Student: An aspartate stands out at this site, an acidic side chain surrounded by the binder's arginines and a tyrosine. It belongs to an HTH rpiR-type domain-containing protein from Erysipelotrichaceae.

The target sequence is: MYILDRLTTVFMNSYPGASSYQISAFLLKNQHKSITLTDVQLDNKISKATLVRFSQAGGFSCFPAMLRALKTEI

The starting 71-residue minibinder is: MATFFERFRRIHRQAIRARRARRPSKRSARKIKRRFRLFLRAIRADGSDSEEHEVLGILGRIYLRRVERLL

Predicted starting complex, target first:
């Protein structure tokens, strides 16, 4: 429940060129699908380090932990 | 007239506040449901295929389902 609200807030507060916009938009558009870290990197050309920073800003240790929480909440 | 982005932001804030309330209200939930329904109708009628409109449509449907579970 809370991760979806946080992703929505990130999307609403990011400019379209920012990595945060790209990550949040991708996750929201693909929330019905099985998503891996590699999928996000390849589709958006975003580094692993950036995904880790995005996840830690959301209160997660790493990006896979954030994805597990999102999948559980949906 | 407010943009779709601004319109969604206002309804979303209302929904978050209602969920955080200690005493959930069906009256409040019905009001929020109507606002999301009207929003989705307007964005579909606009017909834009931008990424912003696509994501806002998805978000509108997600939050509509959530508020319907309170009713």
């Amino acid at each position: 429940m809370y991760i979806l609200d946080r992703l929505t807030t990130v999307f609403m507060n990011s400019y379209p060129g920012a990595s945060s916009y790209q990550i949040s938009a991708f996750l929201l558009k693909n929330q019905h699908k099985s998503i891996t870290l590699t999928d996000v990197q390849l589709d958006n050309k975003i580094s692993k380090a950036t995904l880790v920073r995005f996840s830690q800003a959301g209160g997660f240790s790493c990006f896979p932990a954030m994805l597990r929480a999102l999948k559980t909440e949906i | 007239m407010a943009t779709f982005f601004e319109r969604f932001r206002r309804i979303h804030r209302q929904a978050i506040r209602a969920r955080r309330a200690r005493r959930p209200s069906k009256r409040s939930a019905r009001k929020i449901k109507r606002r999301f329904r009207l929003f989705l109708r307007a964005i579909r009628a606009d017909g834009s295929d931008s990424e912003e409109h696509e994501v806002l449509g998805i978000l509108g449907r997600i939050y509509l389902r959530r508020v319907e579970r309170l009713l």

How do they meet?

Tutor: That aspartate, target D5, forms salt bridges with binder R19 and R66 and a hydrogen bond with binder Y63. The binder's first helix lies against target T8 and M12, while its third reaches target L4, F11, A25, L28 and K29. All structures and binding changes here are computed predictions, not observations.

Student: Do the binder replacements E52→L and V55→F improve affinity?

Tutor: No, predicted affinity drops, so the starting design remains the current lead. Binder F55 meets the same target residues as valine: F11, A25, L28 and K29. Position 52 only grazes the target either way. Binder I58, L59 and R66 lose contacts, so the larger ring may displace the third helix, though its effect isn't isolated.

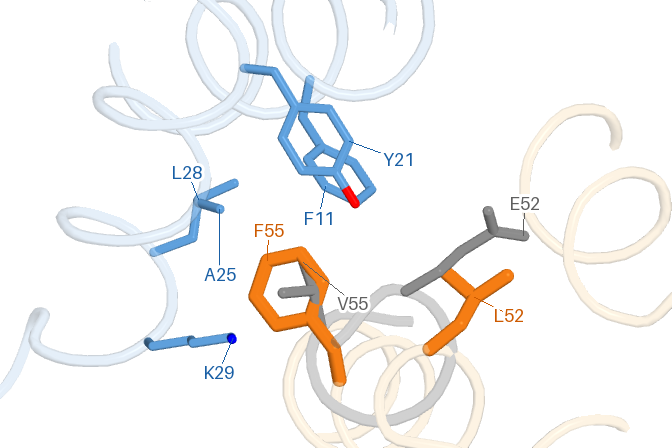
V55→F and E52→L near target F11, Y21, A25, L28 and K29, with old side chains gray, new ones orange and target residues blue. The close-ups each come from a single predicted structure, whose polar contacts are dashed; the text counts only contacts that most of the models share.

Student: True or false: R9→A, H12→F, I62→Q and R66→L together weaken binding.

Tutor: False, it is predicted to strengthen, and this mutant becomes the current lead. On the first helix, binder F12 covers target D5, T8 and M12, where histidine meets only T8. On the third, Q62 still lies against target L4 and adds a hydrogen bond to target Q31. These gains may outweigh losing the arginines' backbone hydrogen bonds and R66's salt bridges, but no single replacement can take the credit.

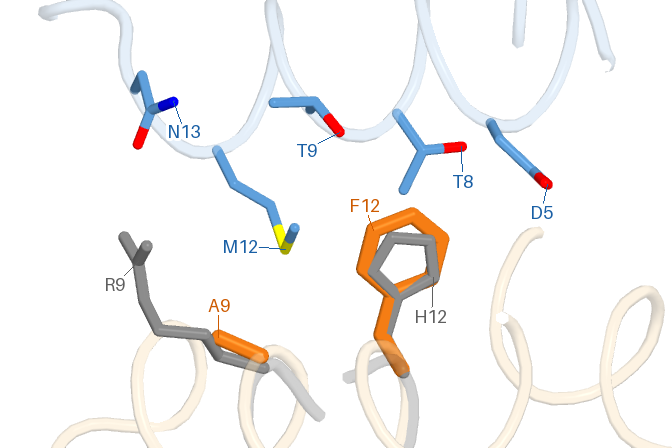
H12→F and R9→A beside target D5, T8, T9, M12 and N13.

Student: So if I introduce E51→R and L66→Y, does binding go down?

Tutor: Yes, it drops in the model, and neither is kept. Binder E51 pairs with the positive target K29. Arginine gives up that salt bridge and contacts target A25 and N44, while Y66 reaches target M1. The new contacts apparently don't compensate, even with binder E54 taking over the bridge.

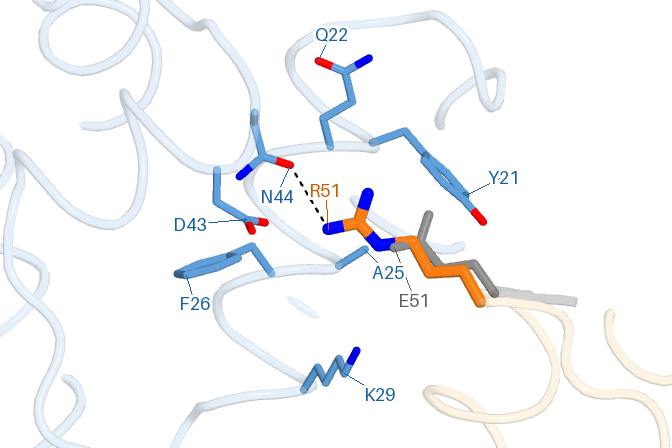
E51→R with target A25, K29, D43 and N44.

Student: Evaluate R19→K: better binder, worse, or equivalent?

Tutor: Equivalent, by prediction, so R19 stays. Lysine loses arginine's contact with target Y2 but preserves the salt bridge to target D5, suggesting that positive charge matters more here than shape.

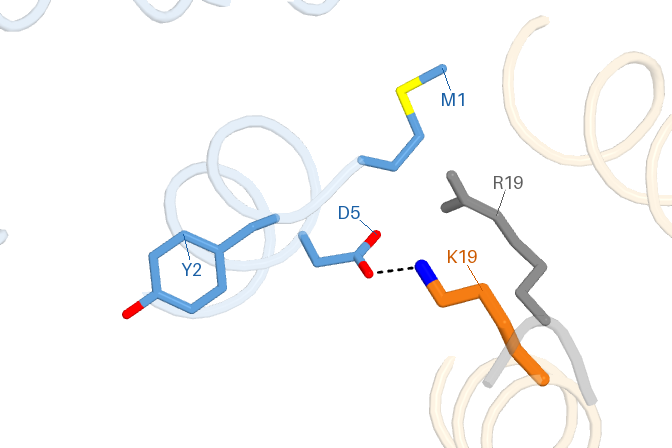
R19→K with target M1, Y2 and D5.

Student: Which describes the M1→S, R7→Q mutant: stronger than the current lead, or weaker?

Tutor: Stronger, as computed, and both carry forward. Neither binder position, 1 in a loop or 7 in the first helix, holds a lasting target contact before or after. The contacts don't explain this gain.

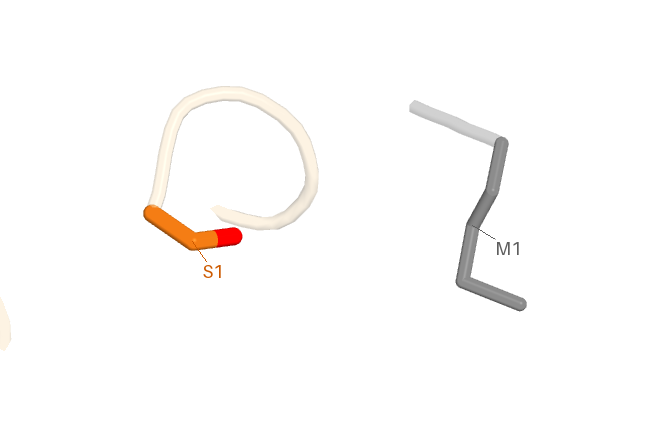
M1→S, with the old binder laid onto the new pose and no target residue close enough to draw.

Student: Would A9→I and Q62→K make the binder better?

Tutor: Probably not; predicted binding is far worse, and both are dropped. In the current lead, A9 brushes target M12 and Q62 hydrogen-bonds to target Q31. Lysine may suit that neutral partner poorly, but the mutant can't be placed reliably, so its contacts are unknown.

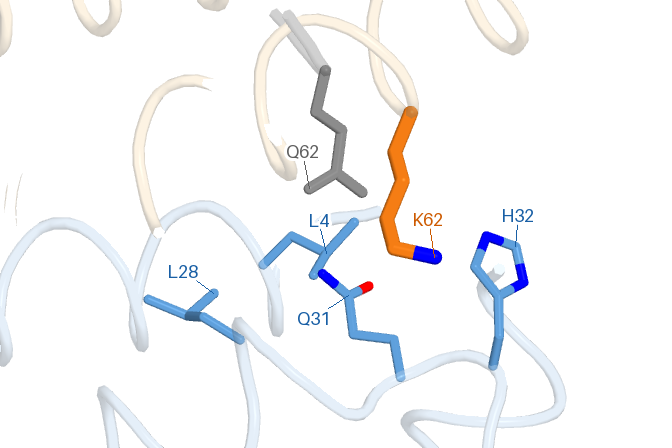
Q62→K with target L4, L28, Q31 and H32.

Student: Do F4→P and A18→L improve affinity?

Tutor: No, predicted affinity is steady, and the current lead stands. Both sit in the binder's first helix without engaging the target, before or after. Proline often disrupts helices, but may be tolerated this near the start of one.

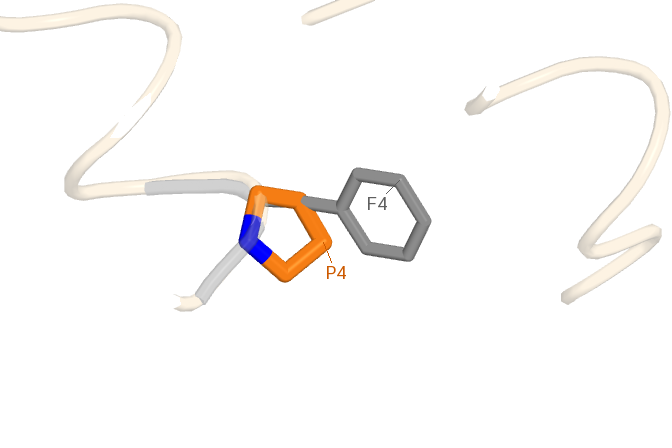
F4→P, with no target residue near enough to show.

Student: True or false: A9→W with R20→F makes a weaker binder.

Tutor: True, far weaker in the prediction, so neither stays. Binder R20 forms a salt bridge with target D5 in the current lead, which phenylalanine cannot do, and tryptophan adds bulk near target M12. Either could hurt, but there is no dependable bound structure to show which.

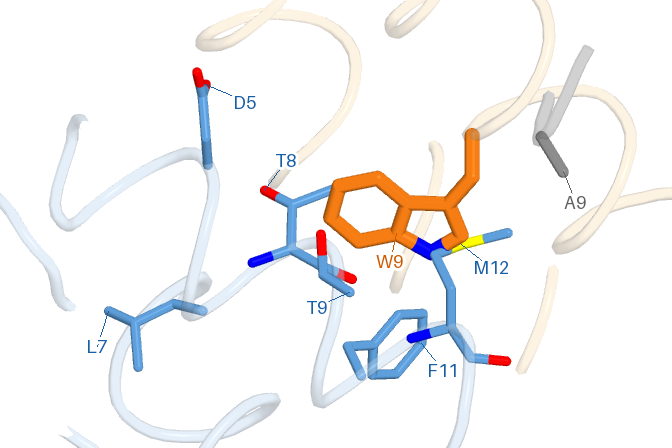
A9→W laid onto the earlier design's pose, with target T8, T9, F11 and M12.

Student: If I introduce L71→I, does binding go down?

Tutor: No, it is expected to hold steady, and L71 stays. This swaps similar hydrophobic side chains at the binder's tail, where neither settles against the target.

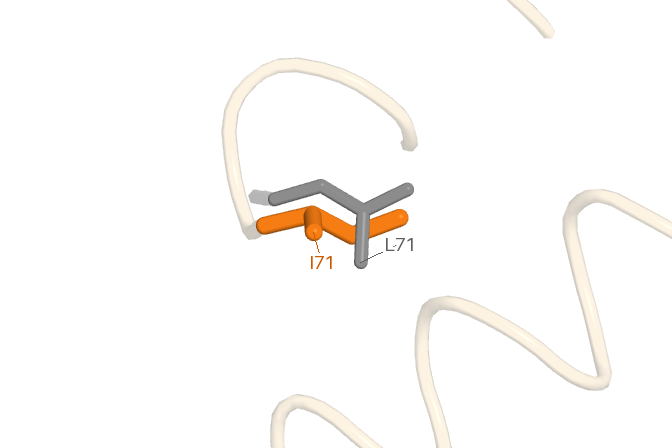
L71→I, with no target residue within drawing range.

Student: How does F12→A rate: better, worse, or equivalent?

Tutor: Equivalent in the model, so F12 remains. The ring rests on target T8, whereas alanine touches target M12. Binder R13 picks up contacts with target M12 and N13, perhaps offsetting lost packing. The ring appears dispensable.

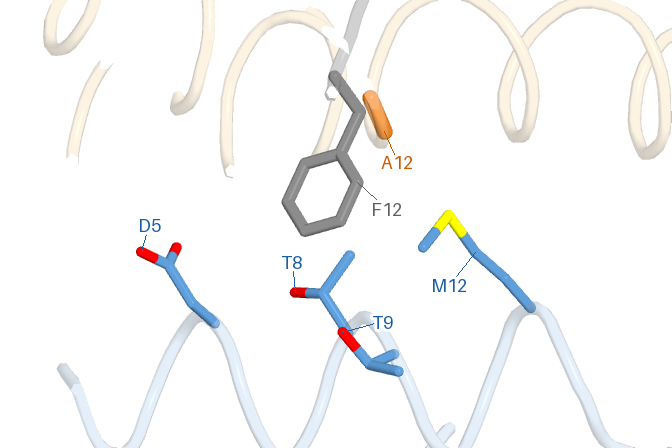
F12→A with target D5, T8, T9 and M12.

Student: Is the L56→E, Q62→R mutant stronger or weaker than the current lead?

Tutor: Far weaker, by prediction, and it is set aside. No trustworthy arrangement emerges. Binder L56 skirts the hydrophobic target F11 and M12, where a charge could be costly, and arginine replaces the neutral partner of target Q31. Their effects can't be separated.

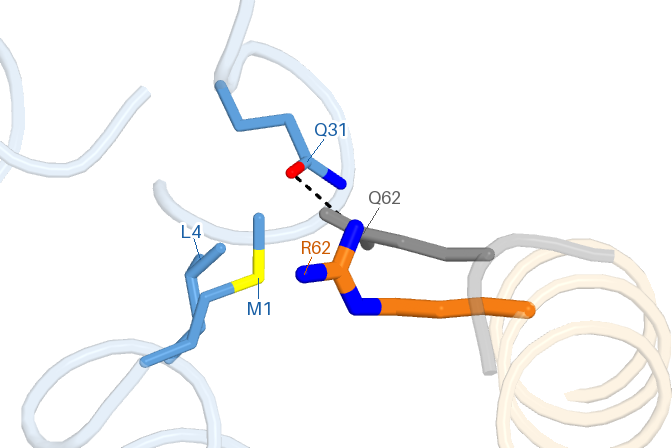
Q62→R with target M1, L4 and Q31.

Student: Would A9→Y, L56→D, I58→E and L66→Y help?

Tutor: Probably not; computed binding is far worse, and none is kept. The bound position is uncertain, so I can only infer a cause. Acids replace hydrophobic third-helix residues that border target F11 and M12 or lean on target K29, and aspartate also tends to destabilize helices. The tyrosines add bulk where contact is light.

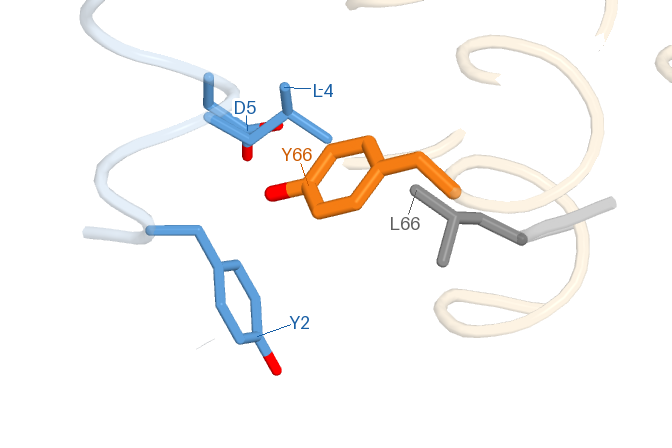
L66→Y laid onto the earlier design's pose, with target Y2, L4 and D5.

Student: Tell me whether A9→R, I16→A, E52→H and Y63→D improve affinity.

Tutor: No, predicted affinity falls sharply, leaving the current lead in place. The mutant finds no convincing fit. Binder I16 and Y63 both lie against target D5, with Y63 also hydrogen-bonding to it. Shrinking one and making the other acidic plausibly removes packing and adds repulsion, though the other replacements may contribute.

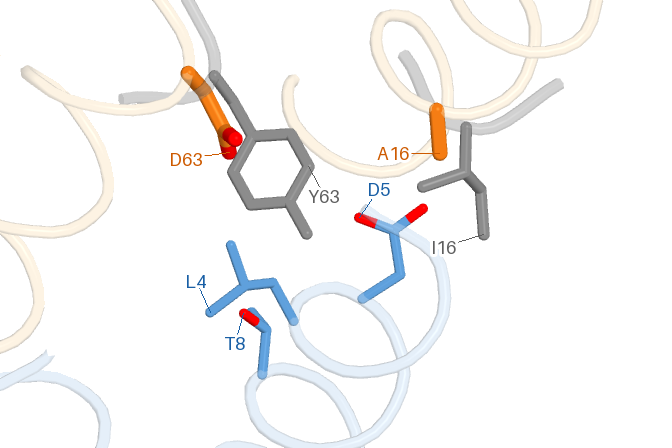
Y63→D and I16→A with target L4, D5 and T8.

Student: True or false: L59→R weakens binding.

Tutor: True, the predicted loss is large, so L59 stays. This third-helix leucine nestles against target T8 and L28. Arginine keeps those contacts and adds a salt bridge to target D5 and a hydrogen bond to T8, yet binder Q62 and Y63 lose their packing on target L4. Burying a long, charged side chain probably costs more than the new bonds repay.

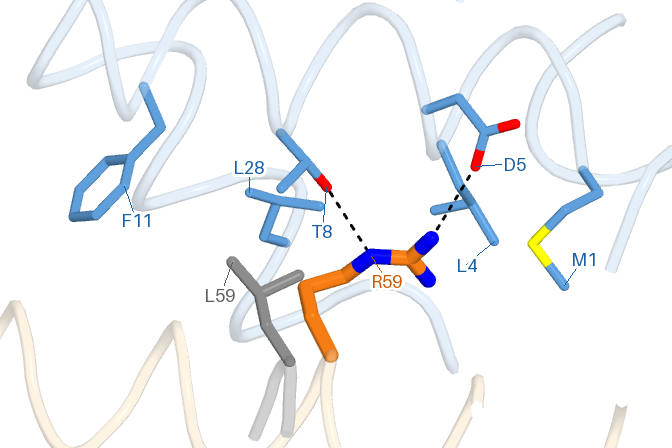
L59→R with target L4, D5, T8, F11 and L28.

Student: And if I introduce F5→L, does binding go down?

Tutor: No, it goes up in the model, making this mutant the current lead. On the binder's first helix, phenylalanine touches target F11 and M12, while leucine touches only M12. Binder F12 regains contact with target D5, and Y63 adds a hydrogen bond to the backbone of target L4. The smaller side chain may let the helices seat better.

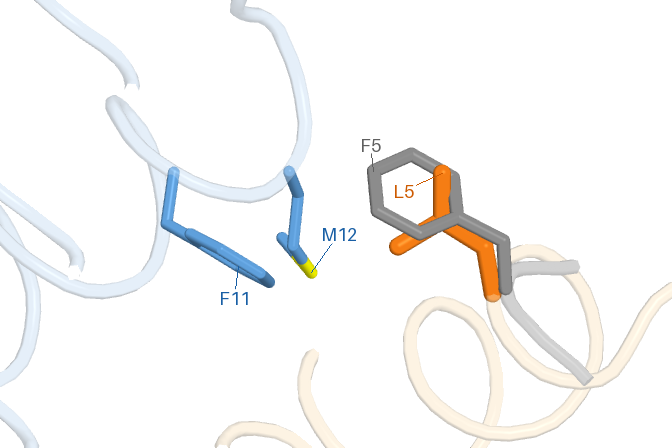
F5→L with target F11 and M12.

Student: Evaluate F12→E, Q14→E, R20→S and R35→K together: better, worse, or equivalent?

Tutor: A far worse binder, as predicted, so none carries forward. Binder E12 trades packing on target D5, T8 and M12 for a negative charge beside D5, while S20 loses the salt bridge to it. More repulsion and less attraction is the likely explanation. Binder positions 14 and 35 stay off the interface.

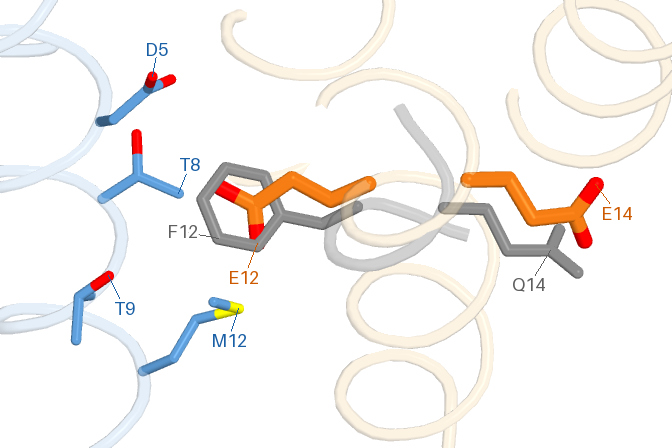
F12→E and Q14→E with target D5, T8, T9 and M12.

Student: Which fits F12→V with R19→E: stronger or weaker?

Tutor: Weaker in the prediction, and the current lead holds. Valine loses the ring's target contacts, and binder E19 turns a salt bridge with target D5 into a meeting of like charges. Since alanine is tolerated at 12, I suspect the charge reversal, although valine is also less suited to helices.

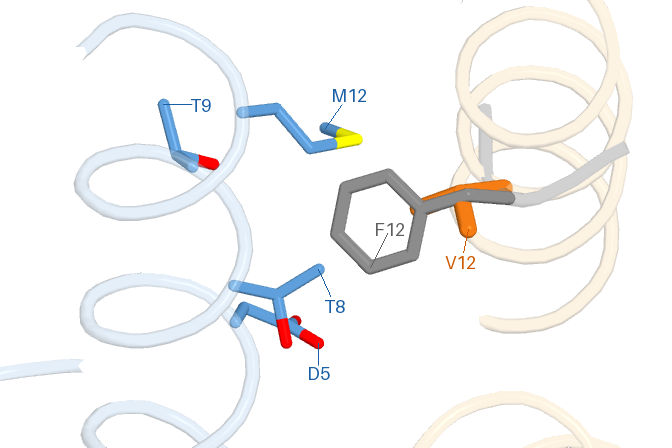
F12→V with target D5, T8, T9 and M12.

Student: Would F12→Y, R19→K, E51→P and L59→Y make it better?

Tutor: Probably not; modelled binding is far worse, and all are discarded. K19 is tolerated alone, which points toward the others. Tyrosine at 59 may crowd target T8 and L28, and proline cannot form E51's salt bridge with target K29. Without a reliable complex, these remain guesses.

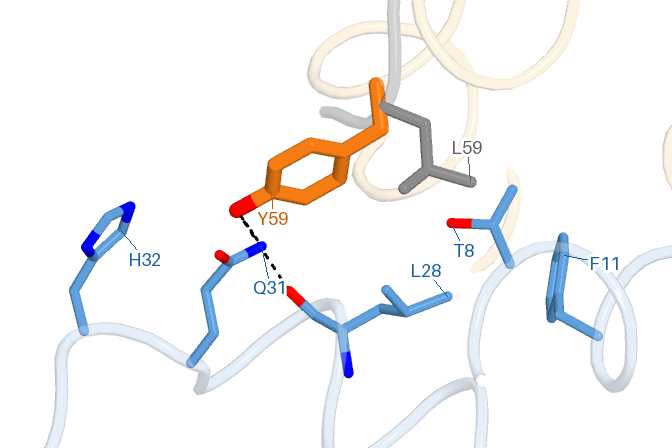
L59→Y with target T8, F11, L28, Q31 and H32.

Student: Does A2→P improve affinity?

Tutor: No, computed affinity barely shifts, so A2 stays. Neither side chain makes a persistent target contact from the binder's opening loop.

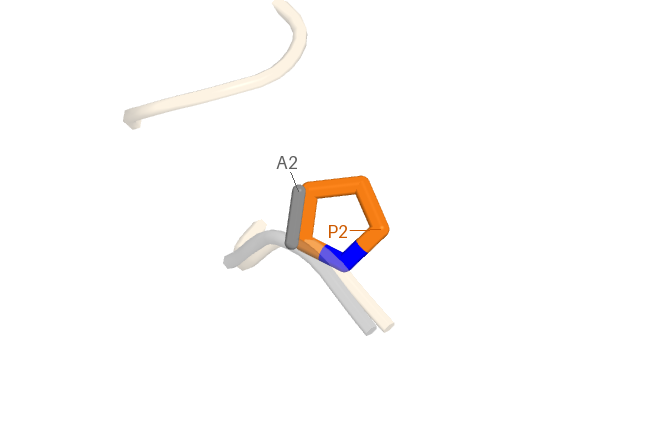
A2→P, with no target residue close enough to appear.

Student: Which design comes out best overall?

Tutor: The one carrying M1→S, F5→L, R7→Q, R9→A, H12→F, I62→Q and R66→L. It is predicted to bind far better than the start, with a confidently modelled interface.

Its sequence is: SATFLEQFARIFRQAIRARRARRPSKRSARKIKRRFRLFLRAIRADGSDSEEHEVLGILGRQYLRLVERLL

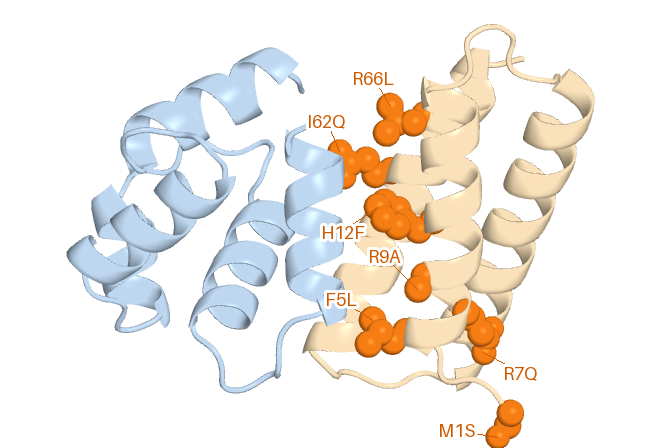
The whole final complex, with the target pale blue, the binder pale orange and side chains that differ from the start as orange spheres.

Student: So what does this target want from a binder?

Tutor: Around target D5, the predictions favor positive charge and hydrogen bonding: arginine or lysine at binder position 19, arginine at 20 and tyrosine at 63, with I16 packed alongside. Over target T8 and M12, they favor a hydrophobic first-helix face of L5, F8 and F12. Leucine beats phenylalanine at 5, and alanine can serve at 12.

On the binder's third helix, they favor moderately sized hydrophobic residues, V55, L56, I58 and L59, against the patch around target F11, L28 and K29. Polar partners flank these, with binder E51 pairing with target K29 and a neutral Q62 with target Q31.

The clearest thing to avoid is arginine at binder position 59. More tentatively, since the evidence comes from combined replacements, the predictions disfavor acids at 12, 19 or 63 near target D5, acids at 56, aromatic rings at 55 or 59, large hydrophobic residues at 9, and positive charge at 51 or 62.